User: The target is a bacterial RelE/StbE family addiction module toxin: MFEIKIAPQAAADLLEIKDYIENELQNPIAAHNTISKIIETYENLTVFPNVGIPVEKYVSFPTDYKFVLANNYSIFYRIEDEVIRIVRILYSRRDFVRILFGENSK

The starting nanobody is: QLQLVESGGGLVQAGGSMRLSCAASGSISTNNAGWHRQAPGKQRELVAAIFNGEIYYDDSVKGRFTISRDNTKNTVYLQMNSLKVEDTAVYYCARTRWSGSLPVYWGQGTQVTVSS

Predicted structure:
């Protein structure tokens, strides 16, 4: 059975998304619903681990990262043995290549 | 109480077709469903899925298998065409439902045997 592990940066991404929707957009109901959809989506990867789109399609170097969509958010993950590692959760229009592989990733 | 009942398996000649069905006995409010298979001596592998409105196929079955769903019948289908001996396996339906507490529902498995 697959296990989910959340990288510290992905946990921070979730908090940033929640705070933005709740506080900047002043919509706590949408914040809750968005976070719930993101969590439900990546928890389902324990049953459907391979459904993600390979990030390798978008770069010129090898990588085992994949992503799935939850609303307007991309959930980036990799599969290592029986562990699904959630590495980042980003708004879908962002430049994920720079964020995942560049010096701007934090 | 949700139960998944798989049907449609059996023996088929290579090159033939077969349709598997996975009917649910209760209400299902999730969009995620899929088919896994386990061949003798191998690990269970995901074959096809409907995941958040998107369709996934393993490379070994692309162009030959089609997953579909009829929500009015609470049924998920796997249409298998151009069957090969290597498709021989027990096929399992899987469905998921709730956020936060993810009960996974598995069917009992149905044998598909492809003879040369």
């Amino acid at each position: 059975m697959f296990e989910i592990k959340i990288a510290p940066q992905a946990a921070a991404d979730l908090l940033e998304i929640k705070d933005y929707i709740e506080n900047e957009l002043q919509n706590p109901i949408a914040a809750h619903n968005t976070i719930s959809k993101i969590i439900e989506t990546y928890e389902n990867l324990t049953v459907f681990p391979n459904v993600g789109i390979p990030v390798e399609k978008y770069v010129s170097f090898p990588t085992d990262y994949k992503f799935v969509l939850a609303n307007n958010y991309s959930i980036f993950y990799r599969i290592e043995d029986e562990v699904i590692r959630i590495v980042r959760i980003l708004y879908s229009r962002r430049d994920f290549v720079r964020i995942l592989f560049g010096e701007n990733s934090k | 109480q949700l139960q998944l009942v798989e049907s449609g398996g059996g023996l088929v000649q290579a090159g033939g077709s077969m349709r598997l069905s996975c009917a649910a006995s209760g209400s299902i409010s999730t969009n995620n469903a899929g088919w896994h298979r386990q061949a003798p001596g191998k690990q269970r592998e995901l074959v096809a899925a409907i995941f958040n409105g998107e369709i996934y196929y393993d490379d070994s079955v692309k162009g030959r298998f089609t997953i579909s769903r009829d929500n009015t019948k609470n049924t998920v289908y796997l249409q298998m065409n151009s069957l090969k001996v290597e498709d021989t396996a027990v096929y399992y339906c899987a469905r998921t439902r709730w956020s936060g507490s993810l009960p996974v529902y598995w069917g009992q498995g149905t044998q598909v045997t492809v003879s040369s």

Where do they meet?

Advisor: Around the target's N44, V47, F48 and V51, where a helix runs into a loop. All three nanobody CDRs and some framework residues make contact. Every structure and effect here is computed, not measured, with effects judged by how a prediction rates the interface. Numbering is sequential along each chain rather than by an antibody scheme.

User: What does N32->I + G34->Y do in the binder?

Advisor: In CDR1, N32 hydrogen-bonds to target N44 and rests against target F48, which G34 grazes. The pair brings a large predicted loss. No reliable pose emerges, and this candidate alone cannot separate the two mutations.

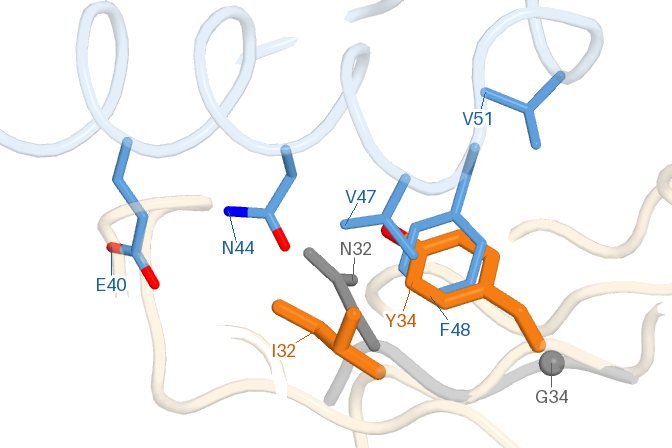
N32->I + G34->Y is overlaid on the earlier pose near target N44, V47 and F48, with old side chains gray, new ones orange and target residues blue. In every panel, a dashed line is a polar contact in that particular model; the discussion ignores those that don't recur across predictions.

User: And Y56->V?

Advisor: Y56 in CDR2 lies against target N50 and V51. This candidate scores far below the start. Its placement is uncertain, but valine may be too short to cover that loop.

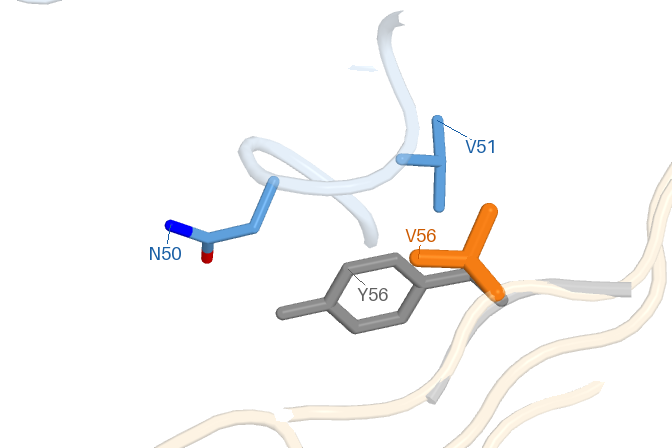
Y56->V is overlaid on the earlier pose beside target N50 and V51.

User: What about T96->W?

Advisor: T96 in CDR3 hydrogen-bonds to target N44 and touches target V47. Predicted binding is greatly reduced, with no dependable pose. Tryptophan's double ring probably cannot fit against the helix.

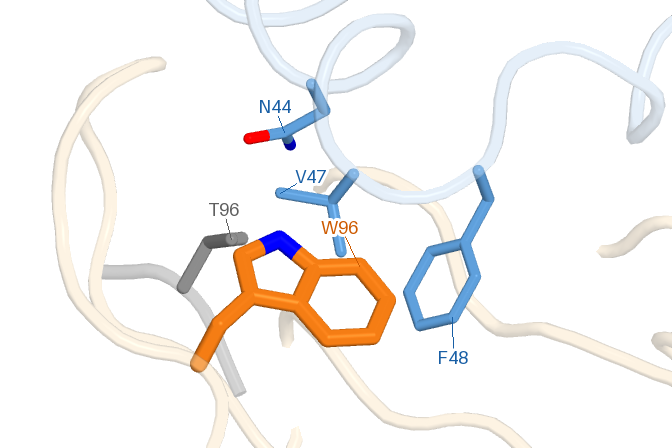
T96->W is shown with target N44, V47 and F48.

User: How does N31->S + T96->V fare?

Advisor: N31 in CDR1 has no stable target contact, while T96 bonds to target N44. The result is a predicted gain, making this the best design so far. S31 also lacks stable contacts, while V96 gives up the hydrogen bond and sits against target N44 and F48. A nonpolar group of threonine's size may suit that aromatic neighbor, though either mutation could be responsible.

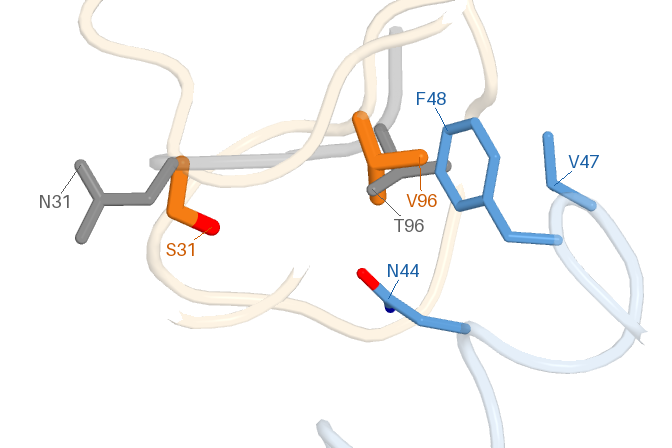
T96->V + N31->S is shown with target N44, V47 and F48.

User: What if A94->V + W98->L is added?

Advisor: In CDR3, A94 brushes target V47 and F48, and W98 brushes target K37 and E40. Predicted binding is essentially unchanged, so neither mutation is kept. L98 stays peripheral. V94 now presses on target V47 and F48 while binder H36 loses its packing there, perhaps an even trade.

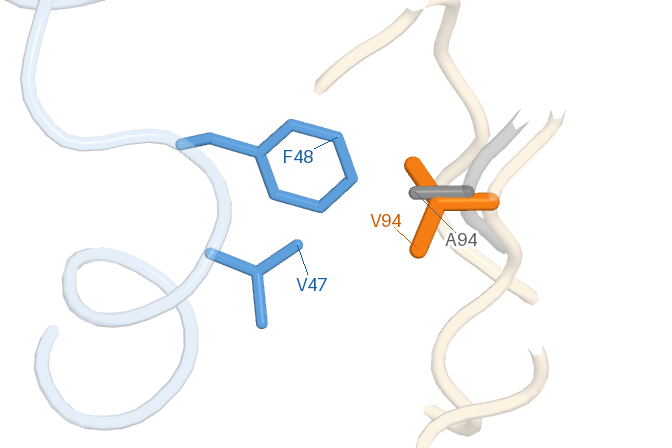
A94->V is shown with target V47 and F48.

User: And I28->V?

Advisor: I28 in CDR1 makes no lasting target contact. The candidate scores about level with the best design so far and is set aside. Valine makes none either, which probably explains the tolerance.

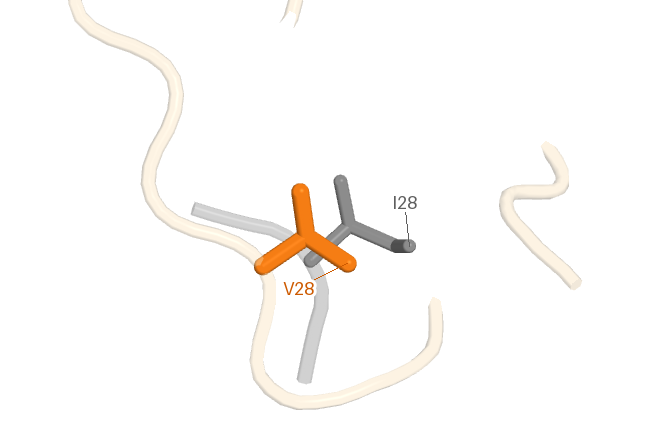
I28->V is shown with no target residue close enough to draw.

User: What happens with N32->D?

Advisor: N32 still bonds to target N44 and touches target F48. Predicted affinity decreases sharply. Aspartate keeps both contacts, and binder N52 gains a hydrogen bond to target K37, so the contacts do not explain the loss. Partly burying a negative charge may be the cost.

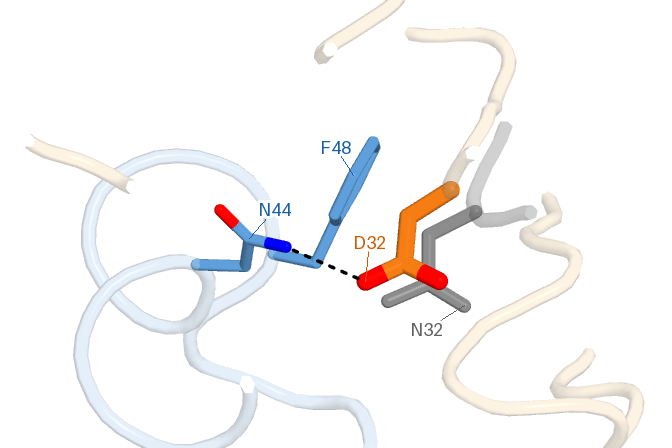
N32->D is shown with target N44 and F48.

User: What about E54->R?

Advisor: E54 in CDR2 has no consistent partner on the target. The mutation is computed to be favorable and is carried forward. Arginine reaches target I53, and replacing a negative charge with a positive one may also suit a site that includes several glutamates.

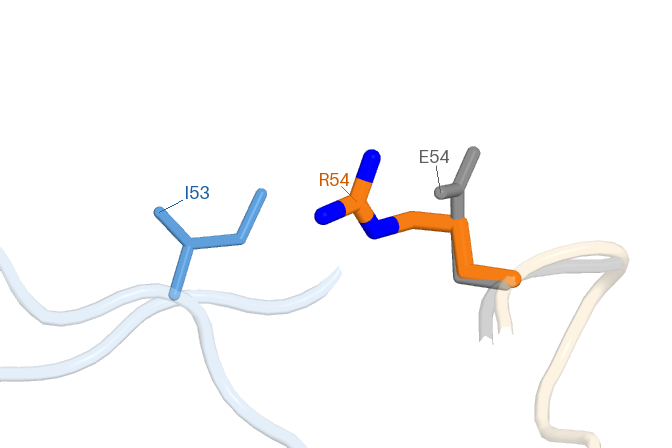
E54->R is shown with target I53.

User: What does N32->I do alone?

Advisor: N32 offers its amide to target N44, beside target F48. The candidate scores far below the best design so far and cannot be placed reliably. Isoleucine's side chain cannot hydrogen-bond, and its branching may fit poorly. Together with the aspartate result, this suggests a preference for a neutral polar group.

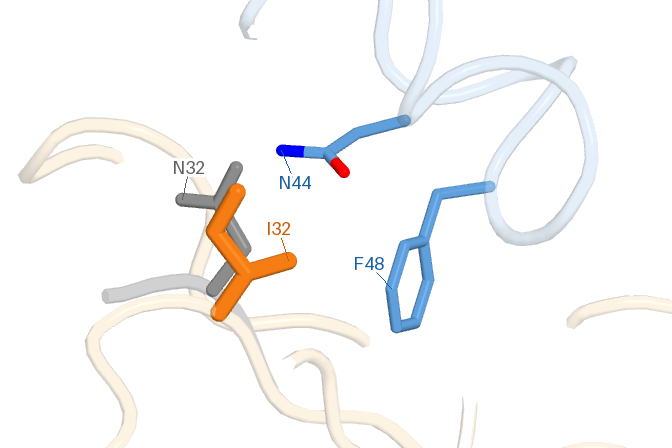
N32->I is shown with target N44 and F48.

User: And G34->Y alone?

Advisor: G34 only skims target F48. Tyrosine brings a large predicted loss and leaves the pose unresolved. There may be no room for a side chain here.

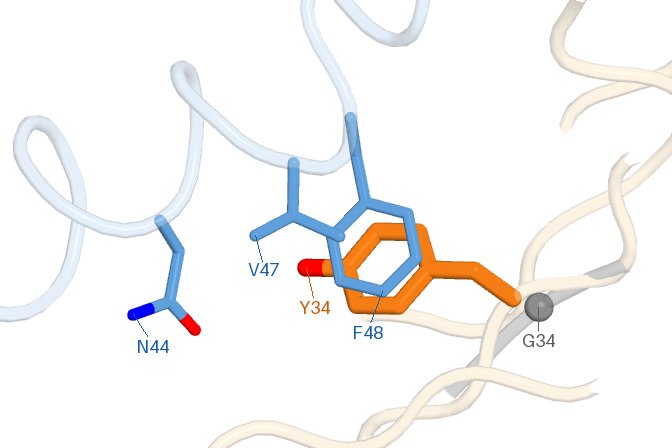
G34->Y is overlaid on the earlier pose near target N44, V47 and F48.

User: How about G100->I?

Advisor: G100 in CDR3 lightly touches target E40 and N44. The mutation is computed to be strongly unfavorable, with no trustworthy pose. Isoleucine might crowd the helix or disrupt a turn that depends on glycine's flexibility.

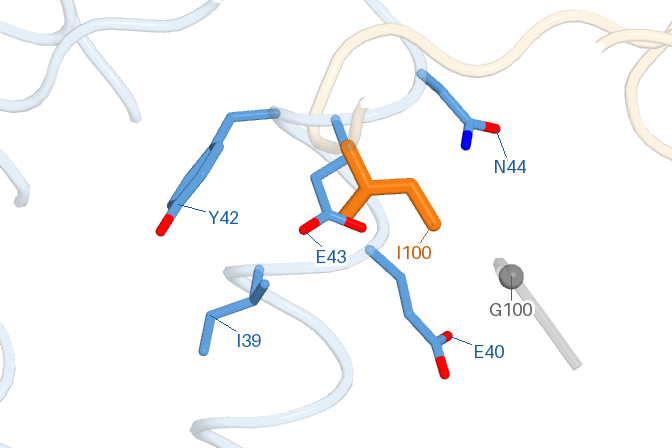
G100->I is overlaid on the earlier pose near target E40, E43 and N44.

User: What does G34->S give?

Advisor: G34 has just its glancing contact with target F48. Predicted binding is greatly reduced, and the placement is again uncertain. Since even serine is rejected, this spot probably needs the space or backbone freedom that glycine provides.

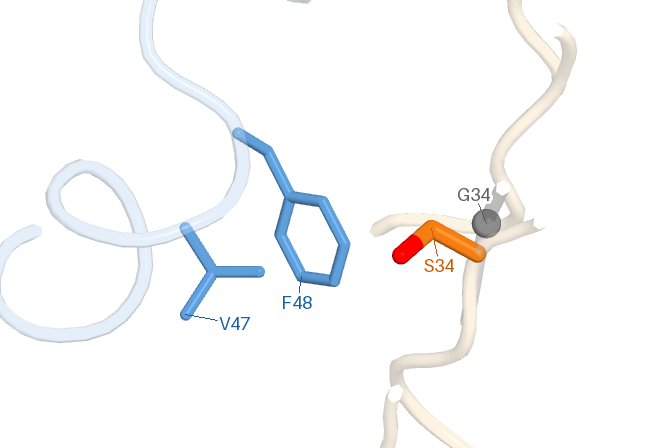
G34->S is shown with target V47 and F48.

User: And R54->F?

Advisor: R54 leans on target I53. Predicted affinity decreases, so arginine stays. Phenylalanine meets target L69 instead, and binder F51 picks up target L45. That packing apparently does not make up for arginine's charge or reach.

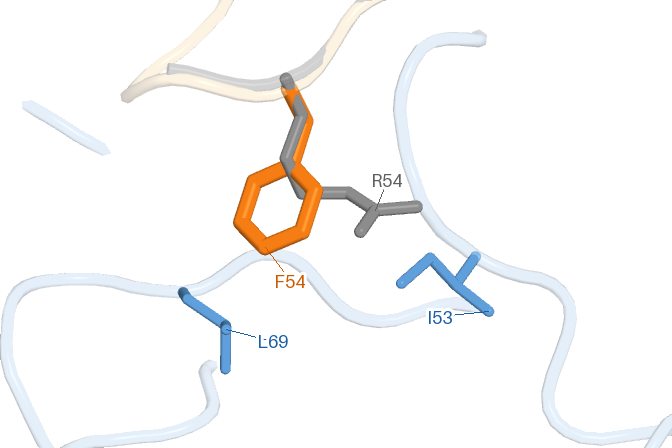
R54->F is shown with target I53 and L69.

User: How does Y56->L fare?

Advisor: Y56 spans target N50 and V51. The mutation produces a large predicted loss. Leucine holds only target V51, although binder L102 gains contact with target E43. With valine also disfavored, the broad tyrosine ring seems to cover this loop better than aliphatic groups do.

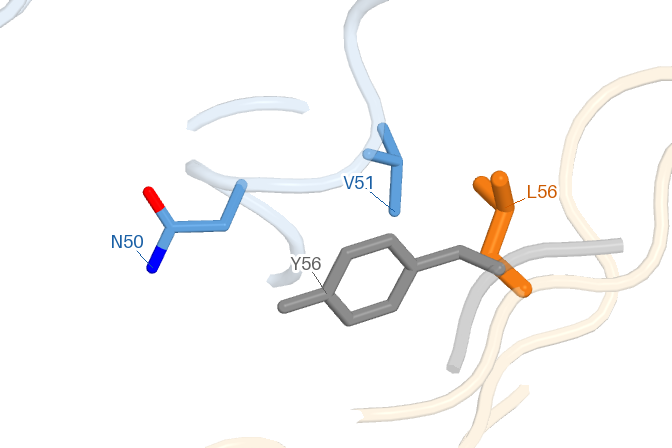
Y56->L is shown with target N50 and V51.

User: What about A49->S + A94->S?

Advisor: A49 in CDR2 sits against target F48, and A94 grazes target V47 and F48. The pair scores far below the best design so far, without a settled pose. Hydroxyls may be costly to bury against this hydrophobic patch, but neither mutation can be singled out.

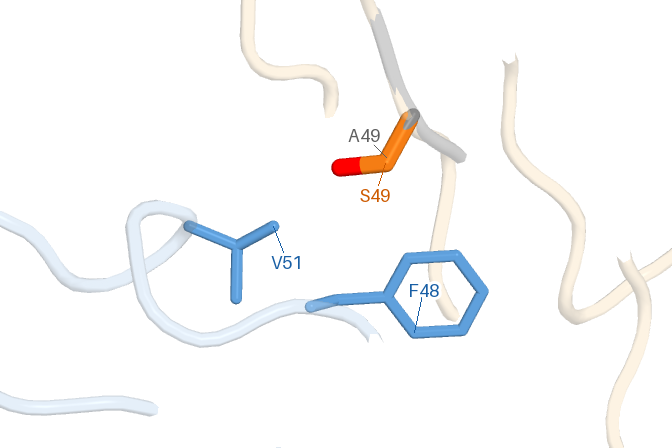
A49->S is overlaid on the earlier pose beside target F48 and V51.

User: What happens with S31->N?

Advisor: S31 has no persistent target contact. Restoring asparagine is computed to be strongly unfavorable. N31 makes no stable contact either, but neighboring N32 loses its hydrogen bond to target N44. Serine may therefore help position CDR1, and it probably contributes to the earlier paired gain.

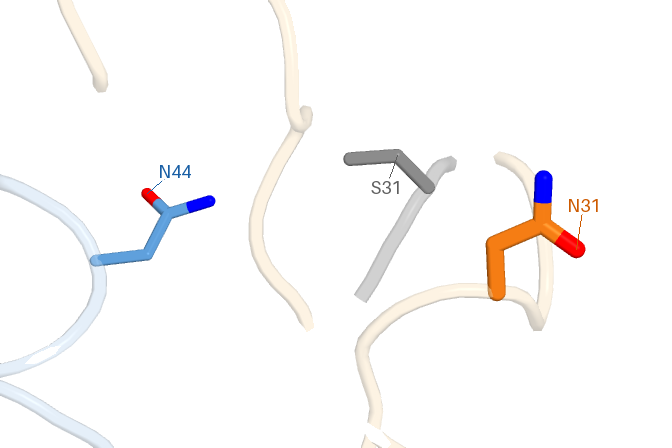
S31->N is shown with target N44.

User: And A33->V + V104->A?

Advisor: A33 in CDR1 brushes target F48, and V104 in CDR3 rests on target V47. Predicted affinity decreases steeply, and no convincing pose remains. Crowding in CDR1, lost packing in CDR3 or both could be responsible.

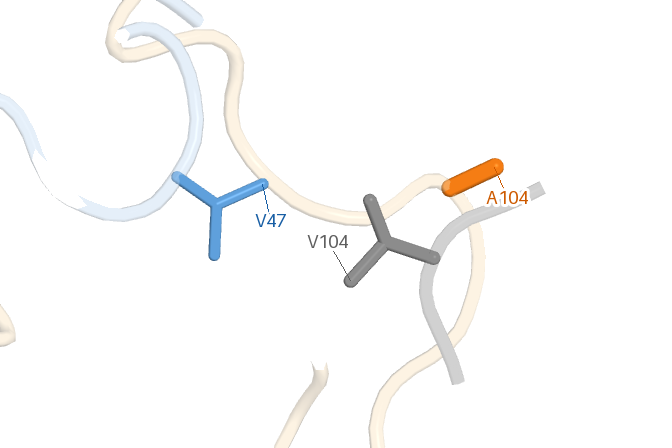
V104->A is overlaid on the earlier pose beside target V47.

User: What does P103->E do?

Advisor: P103 in CDR3 has no regular target contact. Predicted binding is improved, and the mutation is kept. Glutamate has no stable contact either, but binder W98 gains packing against target I39 and E43, and binder F51 against target L45, while binder V96 leaves target N44. Removing proline's constraint may let the loop settle along the helix.

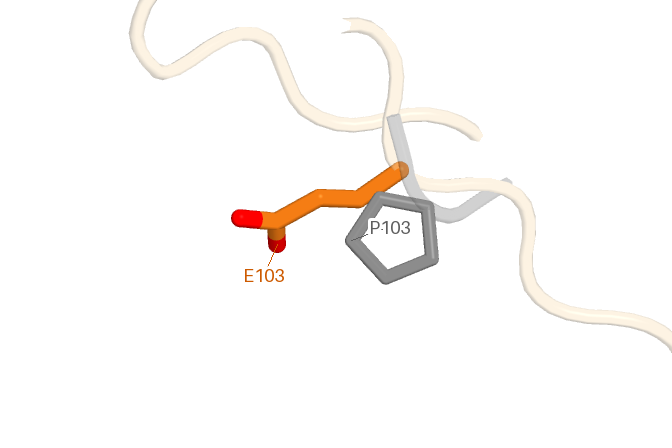
P103->E is shown with no target residue near enough to draw.

User: Which design is best overall?

Advisor: The one carrying N31->S + E54->R + T96->V + P103->E, which scores far above the start and has a confidently predicted interface: QLQLVESGGGLVQAGGSMRLSCAASGSISTSNAGWHRQAPGKQRELVAAIFNGRIYYDDSVKGRFTISRDNTKNTVYLQMNSLKVEDTAVYYCARVRWSGSLEVYWGQGTQVTVSS

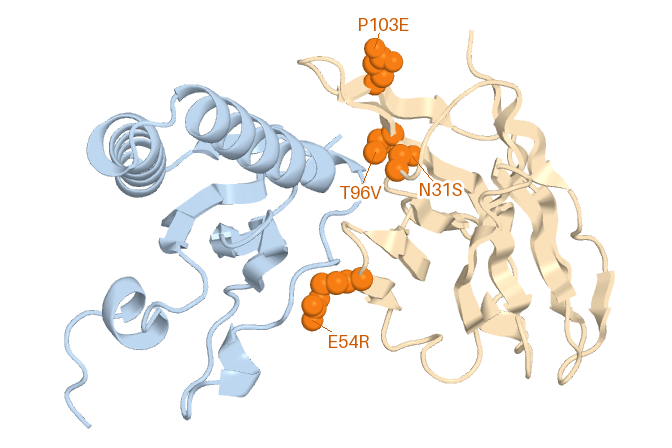
The final complex shows the target in pale blue and the binder in pale orange, with side chains that differ from the start as orange spheres.

User: What does this target want from a binder?

Advisor: The predictions favor a snug, mostly nonpolar cradle for target V47 and F48. Binder L46, A49, F51 and V96 surround the phenylalanine, while binder H36, V96, V104 and W106 meet the valine. Aromatic binder residues extend the interface: F51 reaches from target T41 to V68, Y56 covers target N50 and V51, and W98 lies along the helix.

Hydrogen bonds run from binder N32 to target N44, from binder H36 to the target V47 backbone, and from binder N52 to target T41 and the L69 backbone. The roles of binder H36, L46, F51, N52 and W106 rest on modelled contacts alone.

In the binder, the predictions prefer a neutral amide at 32, tyrosine at 56 and a compact side chain at 96. They also favor serine at 31, arginine at 54 and glutamate at 103, though none is a main contact in the final model. They disfavor added side chains at G34, bulk at 96 or 100, aspartate or isoleucine at 32, smaller aliphatic groups at 56, and serines at 49 and 94 together.